Researcher: The target is sporulation protein Cse60 from Nitrosocosmicus: MNMTRVKIYHNQQLSDLEKNINEFLKKEEVRRLIDVKFIANSQNDVENYAALILYEENMNPDKEDPQIYE

The starting antibody Fv, numbered sequentially along each chain, is: VH: QVQLVQSGAEVKKPGSSVKVSCKASGGSFSKSAISWVRQAPGQGLEWMGGIILLINYINYAQKFQGRVTITADESTSTAYMELSSLRSEDTAVYYCARQDYRDEPNSIVYILAFGIWGQGTTVTVSS VL: QSALTQPASVSASPGQSITISCTGTSSDIGRFNAVSWYQQHPGKAPKLLIFDVIRRPSGVSHRFSGSKSGNTASLTISGLQAEDEADYYCASLNSDSNFVFGTGTKVTVL

The two are predicted to dock like this:
């Protein structure tokens, strides 16, 4: 079963963000792209760019999942 | 390790506002994705909204749009939820909850579930 | 923005198995593998039982299992025990990127 995930890229340079997104979308771990949200902020005259990527991740037994605590 | 500790119970009059705090300890606060979930007496859980702190991305449930404000203070590792124009039906326990994540070299990957919950804050709205 | 539909209550005797359904629309549940299940005892915060439709967090009994087919997810509790008497909620991400909880199911152990 392929699991739904949200991936965040965050960069100060738009070109770096675009490169990260494009390289990510080529990866085998991305079974299906569902949505991409682009976020641009200016905080104290510093530009910040982010992508929120909703996707299906191919099951990869070598990837460590986060630990969930009670 | 990761804990969420919420502010104490509040009694409010209709028409006023309440601001509930949620202090995180353990882990990285800036990488947290925190949601607010309420539960009226004898009722079910209701998602109100959430914030992804790293990018200041805030999303609200349509029912609460315009009345709820979610904020955070990095310096105190505390998230806040403020609900305005209170009515008696806003009487509930308010929870903060955190999604788990995988940290990667250039990104963060969230799972879509809430593994860590605060203890809840009772808000009573009465005349 | 509707809640996911769950039965209001389910009961069984100790040692039996029960299944709790969680149904929504394609946009609320069917298109994503993002279903989670929560147990809540009276006066307590919810506790995560199942995430990613089928996975258990560390420390959660193998008696709890999850599944999903189409627009319906299910939680199964096998070998029912007295401490399983609680309220149970499903949740999922919807197409608006909002979380939606189910209506809740009270489990009674007879």

Modeller: All structures and binding effects here are model predictions, not experimental findings.

Researcher: In the binder's heavy chain (HC), Tyr101 only grazes target Pro66. Would one anticipate the Y101D mutant binding less well than the starting design?

Modeller: Yes, weaker binding is anticipated. HC Asp101 has no lasting contact, and HC Arg102 loses its salt bridge to target Asp65, while light-chain (LC) Phe32 gains target Leu54. Added negative charge may suit this acidic stretch poorly.

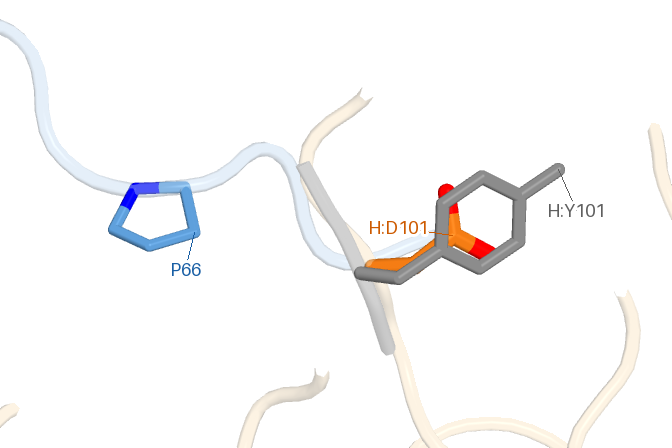
HC Y101D near target Pro66, with the old side chain gray, the new orange and the target blue. Each close-up shows one of several predicted models, with close polar atoms joined by dashes; some don't hold up in repeat predictions, and the text doesn't count them.

Researcher: HC Asn56 has no stable contact; HC Arg102 bridges to target Glu57 and Asp65. Do HC N56G and R102E leave affinity intact?

Modeller: No, predicted affinity drops sharply. Neither new residue holds the target. Reversing a charge beside two acids is the likely cause, though the glycine may contribute.

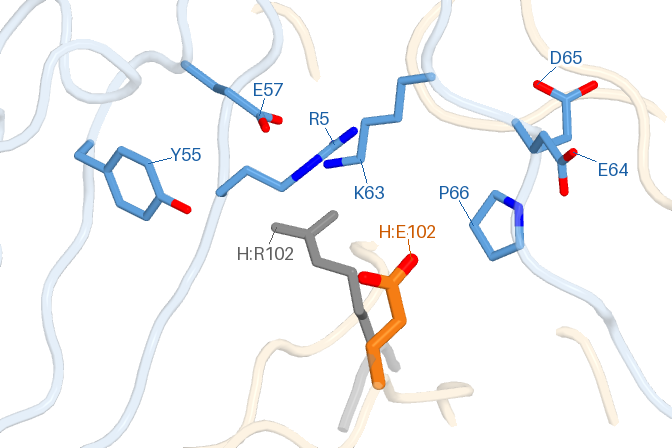
HC R102E with target Arg5, Glu57, Lys63 and Asp65.

Researcher: HC Tyr57 rests on target Lys37, Ile39 and Leu52. Does HC Y57F, with R102K at that bridging arginine, impair binding?

Modeller: Yes, modelled binding is impaired. HC Phe57 keeps those contacts, but HC Lys102 makes neither bridge, suggesting that positive charge alone is insufficient.

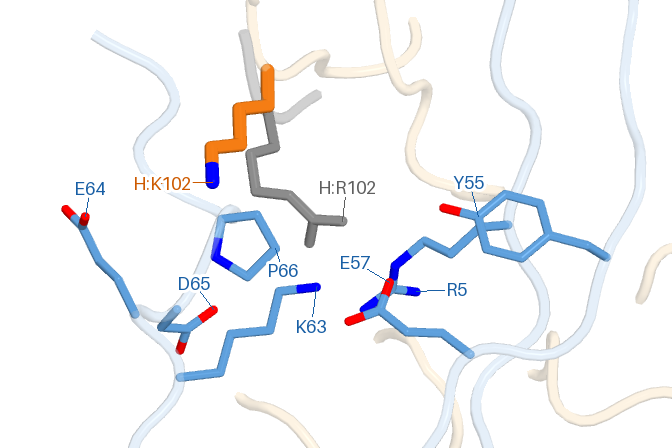
HC R102K with target Glu57 and Asp65.

Researcher: LC Phe51 touches target Ile68, and LC Arg55 pairs with target Asp65. Good or bad for binding: LC F51V with R55K?

Modeller: Neither, by prediction, so the parent stays. Both contacts survive, probably because each position keeps its chemical character, and LC Lys55 adds target Met3.

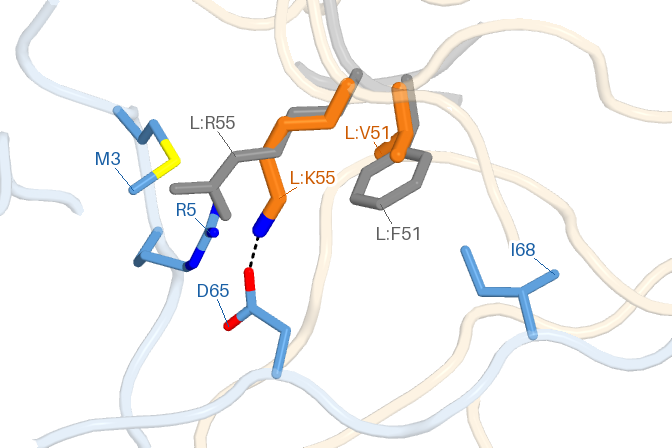
LC R55K and F51V with target Met3, Arg5, Asp65 and Ile68.

Researcher: HC Leu112 lies against target Thr4 and Val6. Does HC L112W, with R102Y at the bridging arginine, improve binding?

Modeller: No, predicted binding is worse. HC Trp112 adds target Leu54, and HC Tyr102 meets target Lys63, Glu64 and Pro66. Losing the salt bridges and the packing around target Ile68 may outweigh these gains.

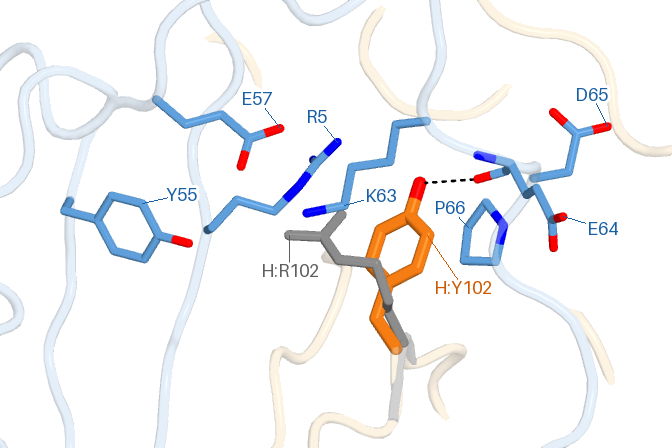
HC R102Y with target Glu57, Lys63, Glu64, Asp65 and Pro66.

Researcher: LC Asp52 touches target Met3 and forms a salt bridge with target Arg5. Is LC D52Q better, worse or tied?

Modeller: Worse, as computed. Glutamine keeps both partners, but the bridge becomes a neutral hydrogen bond, so the charge appears to matter.

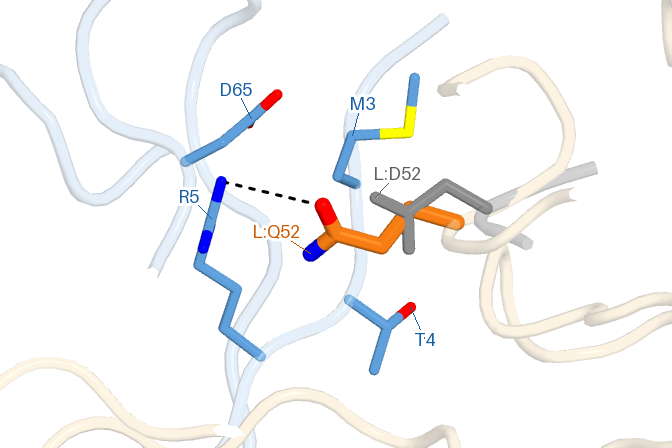
LC D52Q with target Met3 and Arg5.

Researcher: HC Val109 sits against target Arg5 and Lys7, and LC Arg55 pairs with target Asp65. Would one expect weaker binding from HC V109F with LC R55S?

Modeller: Yes, far weaker binding is expected. No reliable bound arrangement emerges, so crowding by the ring or a lost bridge remains conjecture.

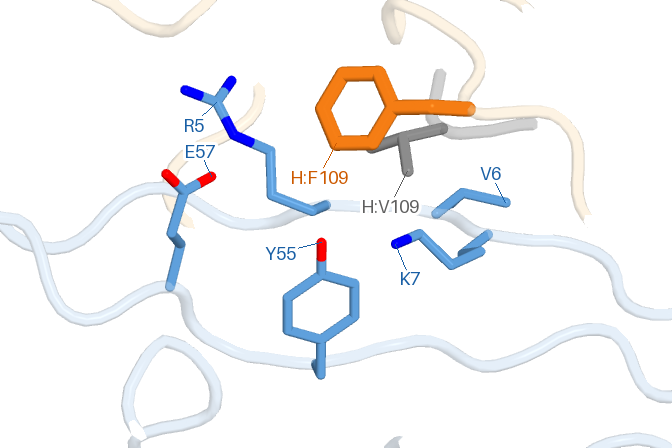
HC V109F with target Arg5, Val6 and Lys7.

Researcher: HC Asp100 contacts target Ile68. Does HC D100P preserve affinity?

Modeller: Predicted affinity actually increases, and this mutant becomes the parent. The proline meets target Glu70, and LC Phe32 gains target Leu54, although HC Arg102 loses target Asp65. Removing an acid near the target's acidic tail, or stiffening CDR-H3, may help.

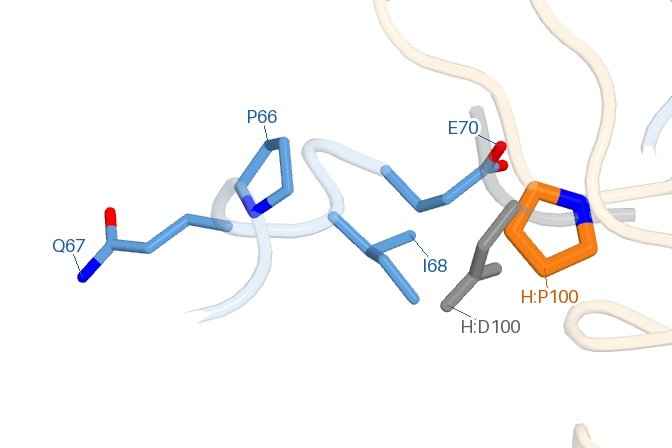
HC D100P with target Ile68 and Glu70.

Researcher: In this parent, LC Ile54 touches target Met1. Does LC I54V impair binding?

Modeller: No, modelled binding is intact, and the parent stays. Valine keeps that contact, so the extra carbon seems dispensable.

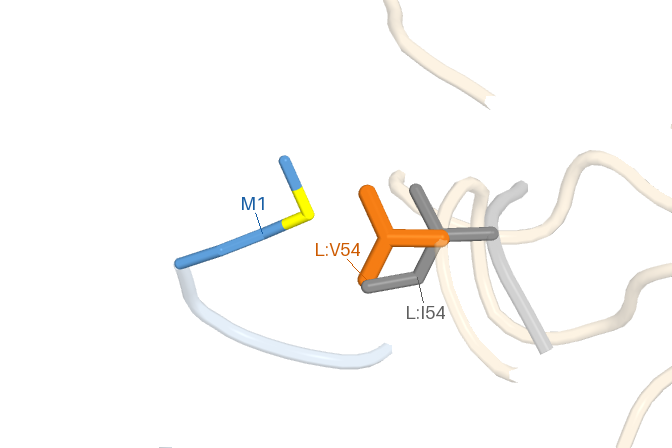
LC I54V with target Met1.

Researcher: HC Ile108 and Tyr110 form backbone hydrogen bonds with target Ile8 and Val6 respectively, and the tyrosine lies against both. Good or bad: HC I108L with Y110H?

Modeller: Very bad for predicted binding. Both bonds disappear; HC Leu108 touches target Ile8, while HC His110 merely brushes target Arg5. The loop apparently loses its pairing with the target strand.

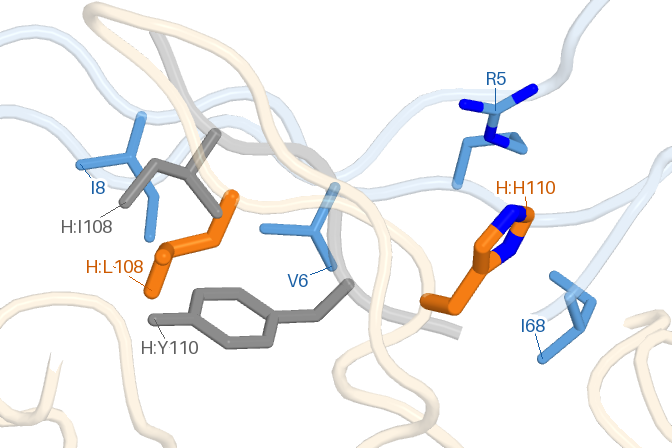
HC Y110H and I108L with target Arg5, Val6 and Ile8.

Researcher: HC Ile111 contacts target Arg5, and LC Leu93 contacts target Leu54. Do HC I111V and LC L93I improve binding?

Modeller: Yes, computed binding goes up, and both join the parent. The valine only skims target Arg5, the isoleucine keeps target Leu54, and HC Leu112 regains target Val6. These small shifts do not clearly explain the gain.

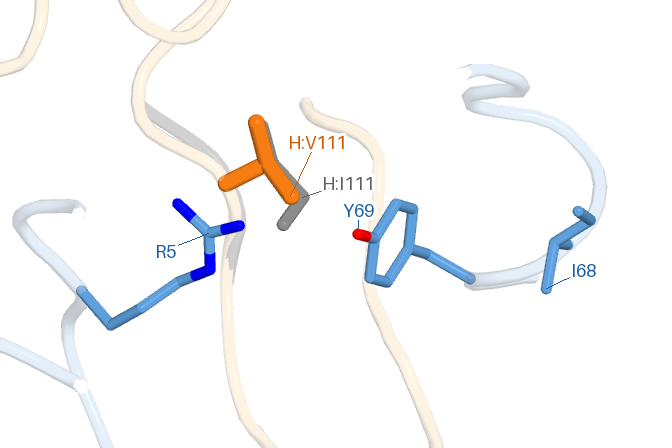
HC I111V with target Arg5, Ile68 and Tyr69.

Researcher: HC Ile55 touches target Ile8, His10, Asn41 and Ala50; LC Pro57 now has no steady partner. Better, worse or tied: HC I55V with LC P57S?

Modeller: A predicted tie, so neither is kept. The valine trades target His10 and Asn41 for Ile39, and the serine hydrogen-bonds to target Glu70. Gains and losses may cancel.

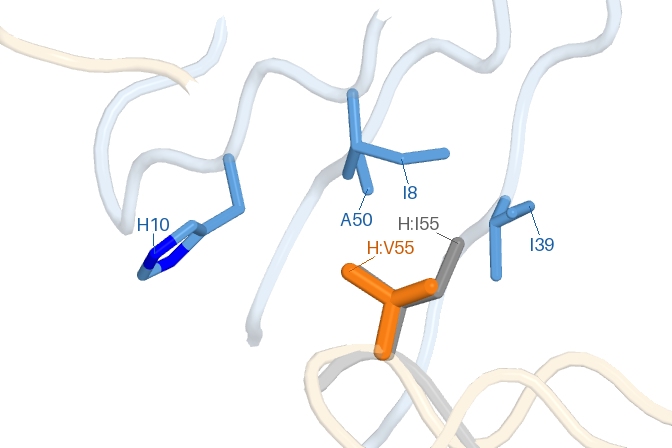
HC I55V with target Ile8, His10, Ile39 and Ala50.

Researcher: HC Arg98 bridges to target Glu70, and HC Glu104 to target Lys7. Would one anticipate weaker binding with HC R98N and E104R?

Modeller: Yes, weaker binding is anticipated. The asparagine has no stable contact, and the new arginine scarcely reaches target Lys7. Either lost bridge could be responsible.

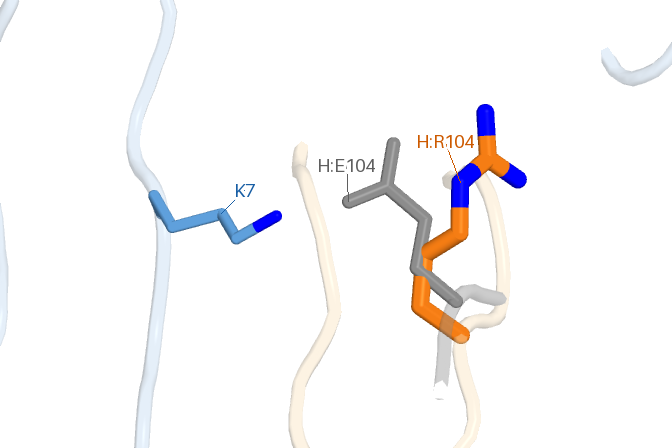
HC E104R with target Lys7.

Researcher: HC Asn106 grazes target Ile8 and Tyr9; LC Asn33 contacts target Met1, Asn2 and Thr4. Do HC N106G and LC N33G leave affinity intact?

Modeller: Yes, predicted affinity holds, and the parent stays. HC Gly106 grazes the same residues. LC Gly33 retains only the backbone bonds to target Thr4, which may be what counts.

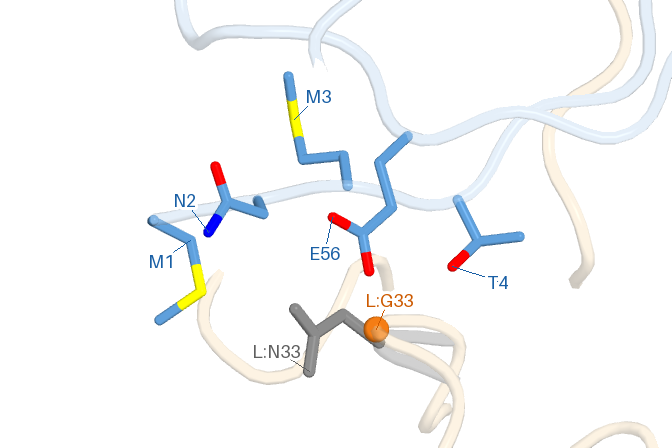
LC N33G with target Met1, Asn2 and Thr4.

Researcher: HC Ile52 brushes target Ile8 and Leu52, while LC Asp52 bridges to target Arg5. Do HC I52P and LC D52Y impair binding?

Modeller: Yes, severely in the prediction. The proline meets target Ile8 and the tyrosine hydrogen-bonds to target Arg5, but that salt bridge goes, as does the one from HC Arg102 to target Glu57. Lost charge pairing probably contributes.

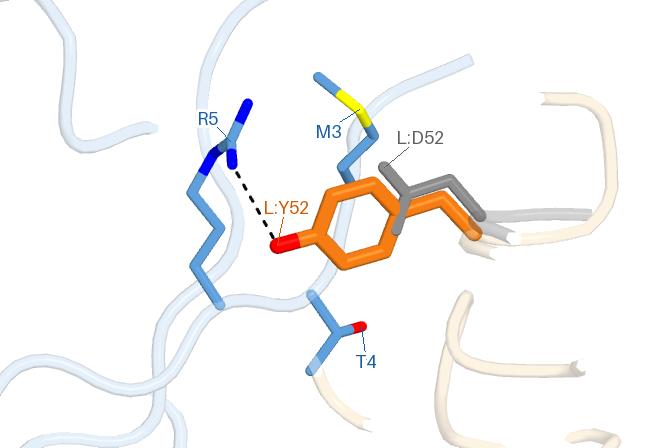
LC D52Y with target Met3, Thr4 and Arg5.

Researcher: HC Ile55 sits among target Ile8, His10 and Ala50, and HC Ser107 against target Lys7 and Tyr9. Good or bad: HC I55Y with S107Y?

Modeller: Very bad, as modelled. That packing persists and HC Tyr55 adds target Ile39, but HC Glu104 loses its bridge to target Lys7. The rings may be too bulky, though contacts alone hardly explain so large a drop.

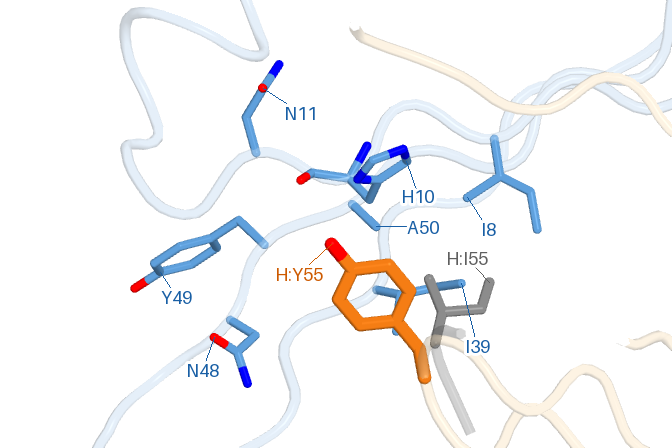
HC I55Y with target Ile8, His10, Ile39 and Ala50.

Researcher: HC Leu112 touches target Thr4 and Val6, and LC Asn33 target Met1, Asn2 and Thr4. Do HC L112P and LC N33G improve binding?

Modeller: No, predicted binding stays about the same, and neither is kept. Both new residues retain only target Thr4, suggesting that their other contacts contribute little.

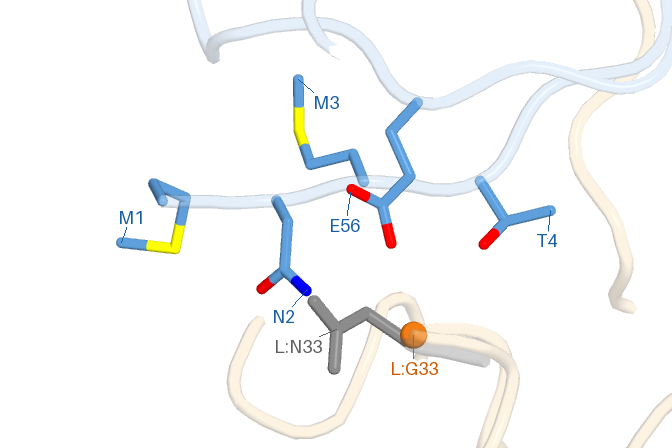
LC N33G with target Met1, Asn2 and Thr4.

Researcher: HC Leu112 still lies on target Thr4 and Val6, and HC Ile116 just reaches target Glu70. Better, worse or tied: HC L112P with I116Y?

Modeller: Better, by prediction, and both are kept. The proline retains target Thr4. The tyrosine rests on target Gln67 and hydrogen-bonds to target Asp65 and the Ile68 backbone, while HC Arg98 gains a bridge to target Asp65. A firmer hold on the tail is the likely reason, although neither mutation appears alone.

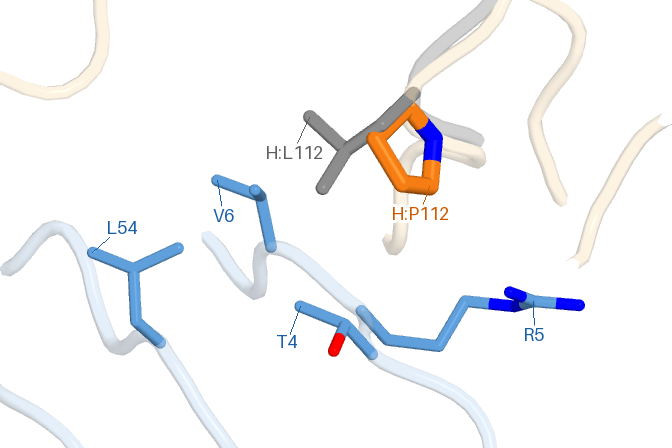
HC L112P with target Thr4, Val6 and Leu54.

Researcher: Which design is best overall?

Modeller: The one carrying HC D100P, I111V, L112P and I116Y with LC L93I, predicted to bind far better than the start: VH: QVQLVQSGAEVKKPGSSVKVSCKASGGSFSKSAISWVRQAPGQGLEWMGGIILLINYINYAQKFQGRVTITADESTSTAYMELSSLRSEDTAVYYCARQPYRDEPNSIVYVPAFGYWGQGTTVTVSS VL: QSALTQPASVSASPGQSITISCTGTSSDIGRFNAVSWYQQHPGKAPKLLIFDVIRRPSGVSHRFSGSKSGNTASLTISGLQAEDEADYYCASINSDSNFVFGTGTKVTVL

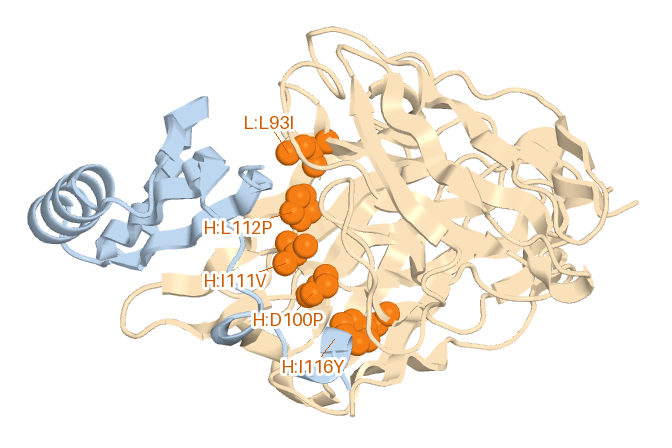
The final complex, with the target pale blue, the binder pale orange and the changed side chains as orange spheres.

Researcher: What does this target want from a binder?

Modeller: The predictions favor backbone pairing along its first strand: HC Ile108 with target Ile8, HC Tyr110 with target Val6, and LC residue 33 with target Thr4. Beside this, they favor a modest aliphatic side chain at HC 55, with the aromatic HC Tyr57 covering target Ile39 and Leu52.

They also favor matched charges, most clearly LC Asp52 against target Arg5. Paired mutations point to HC Arg102 against target Glu57 and HC Glu104 against target Lys7. Along the acidic tail, they prefer proline at HC 100 and tyrosine at HC 101 over aspartate, and probably tyrosine at HC 116.

They disfavor acids at HC 100 to 102, changes that break the strand pairing and, less certainly, large rings at HC 55, 107 and 109.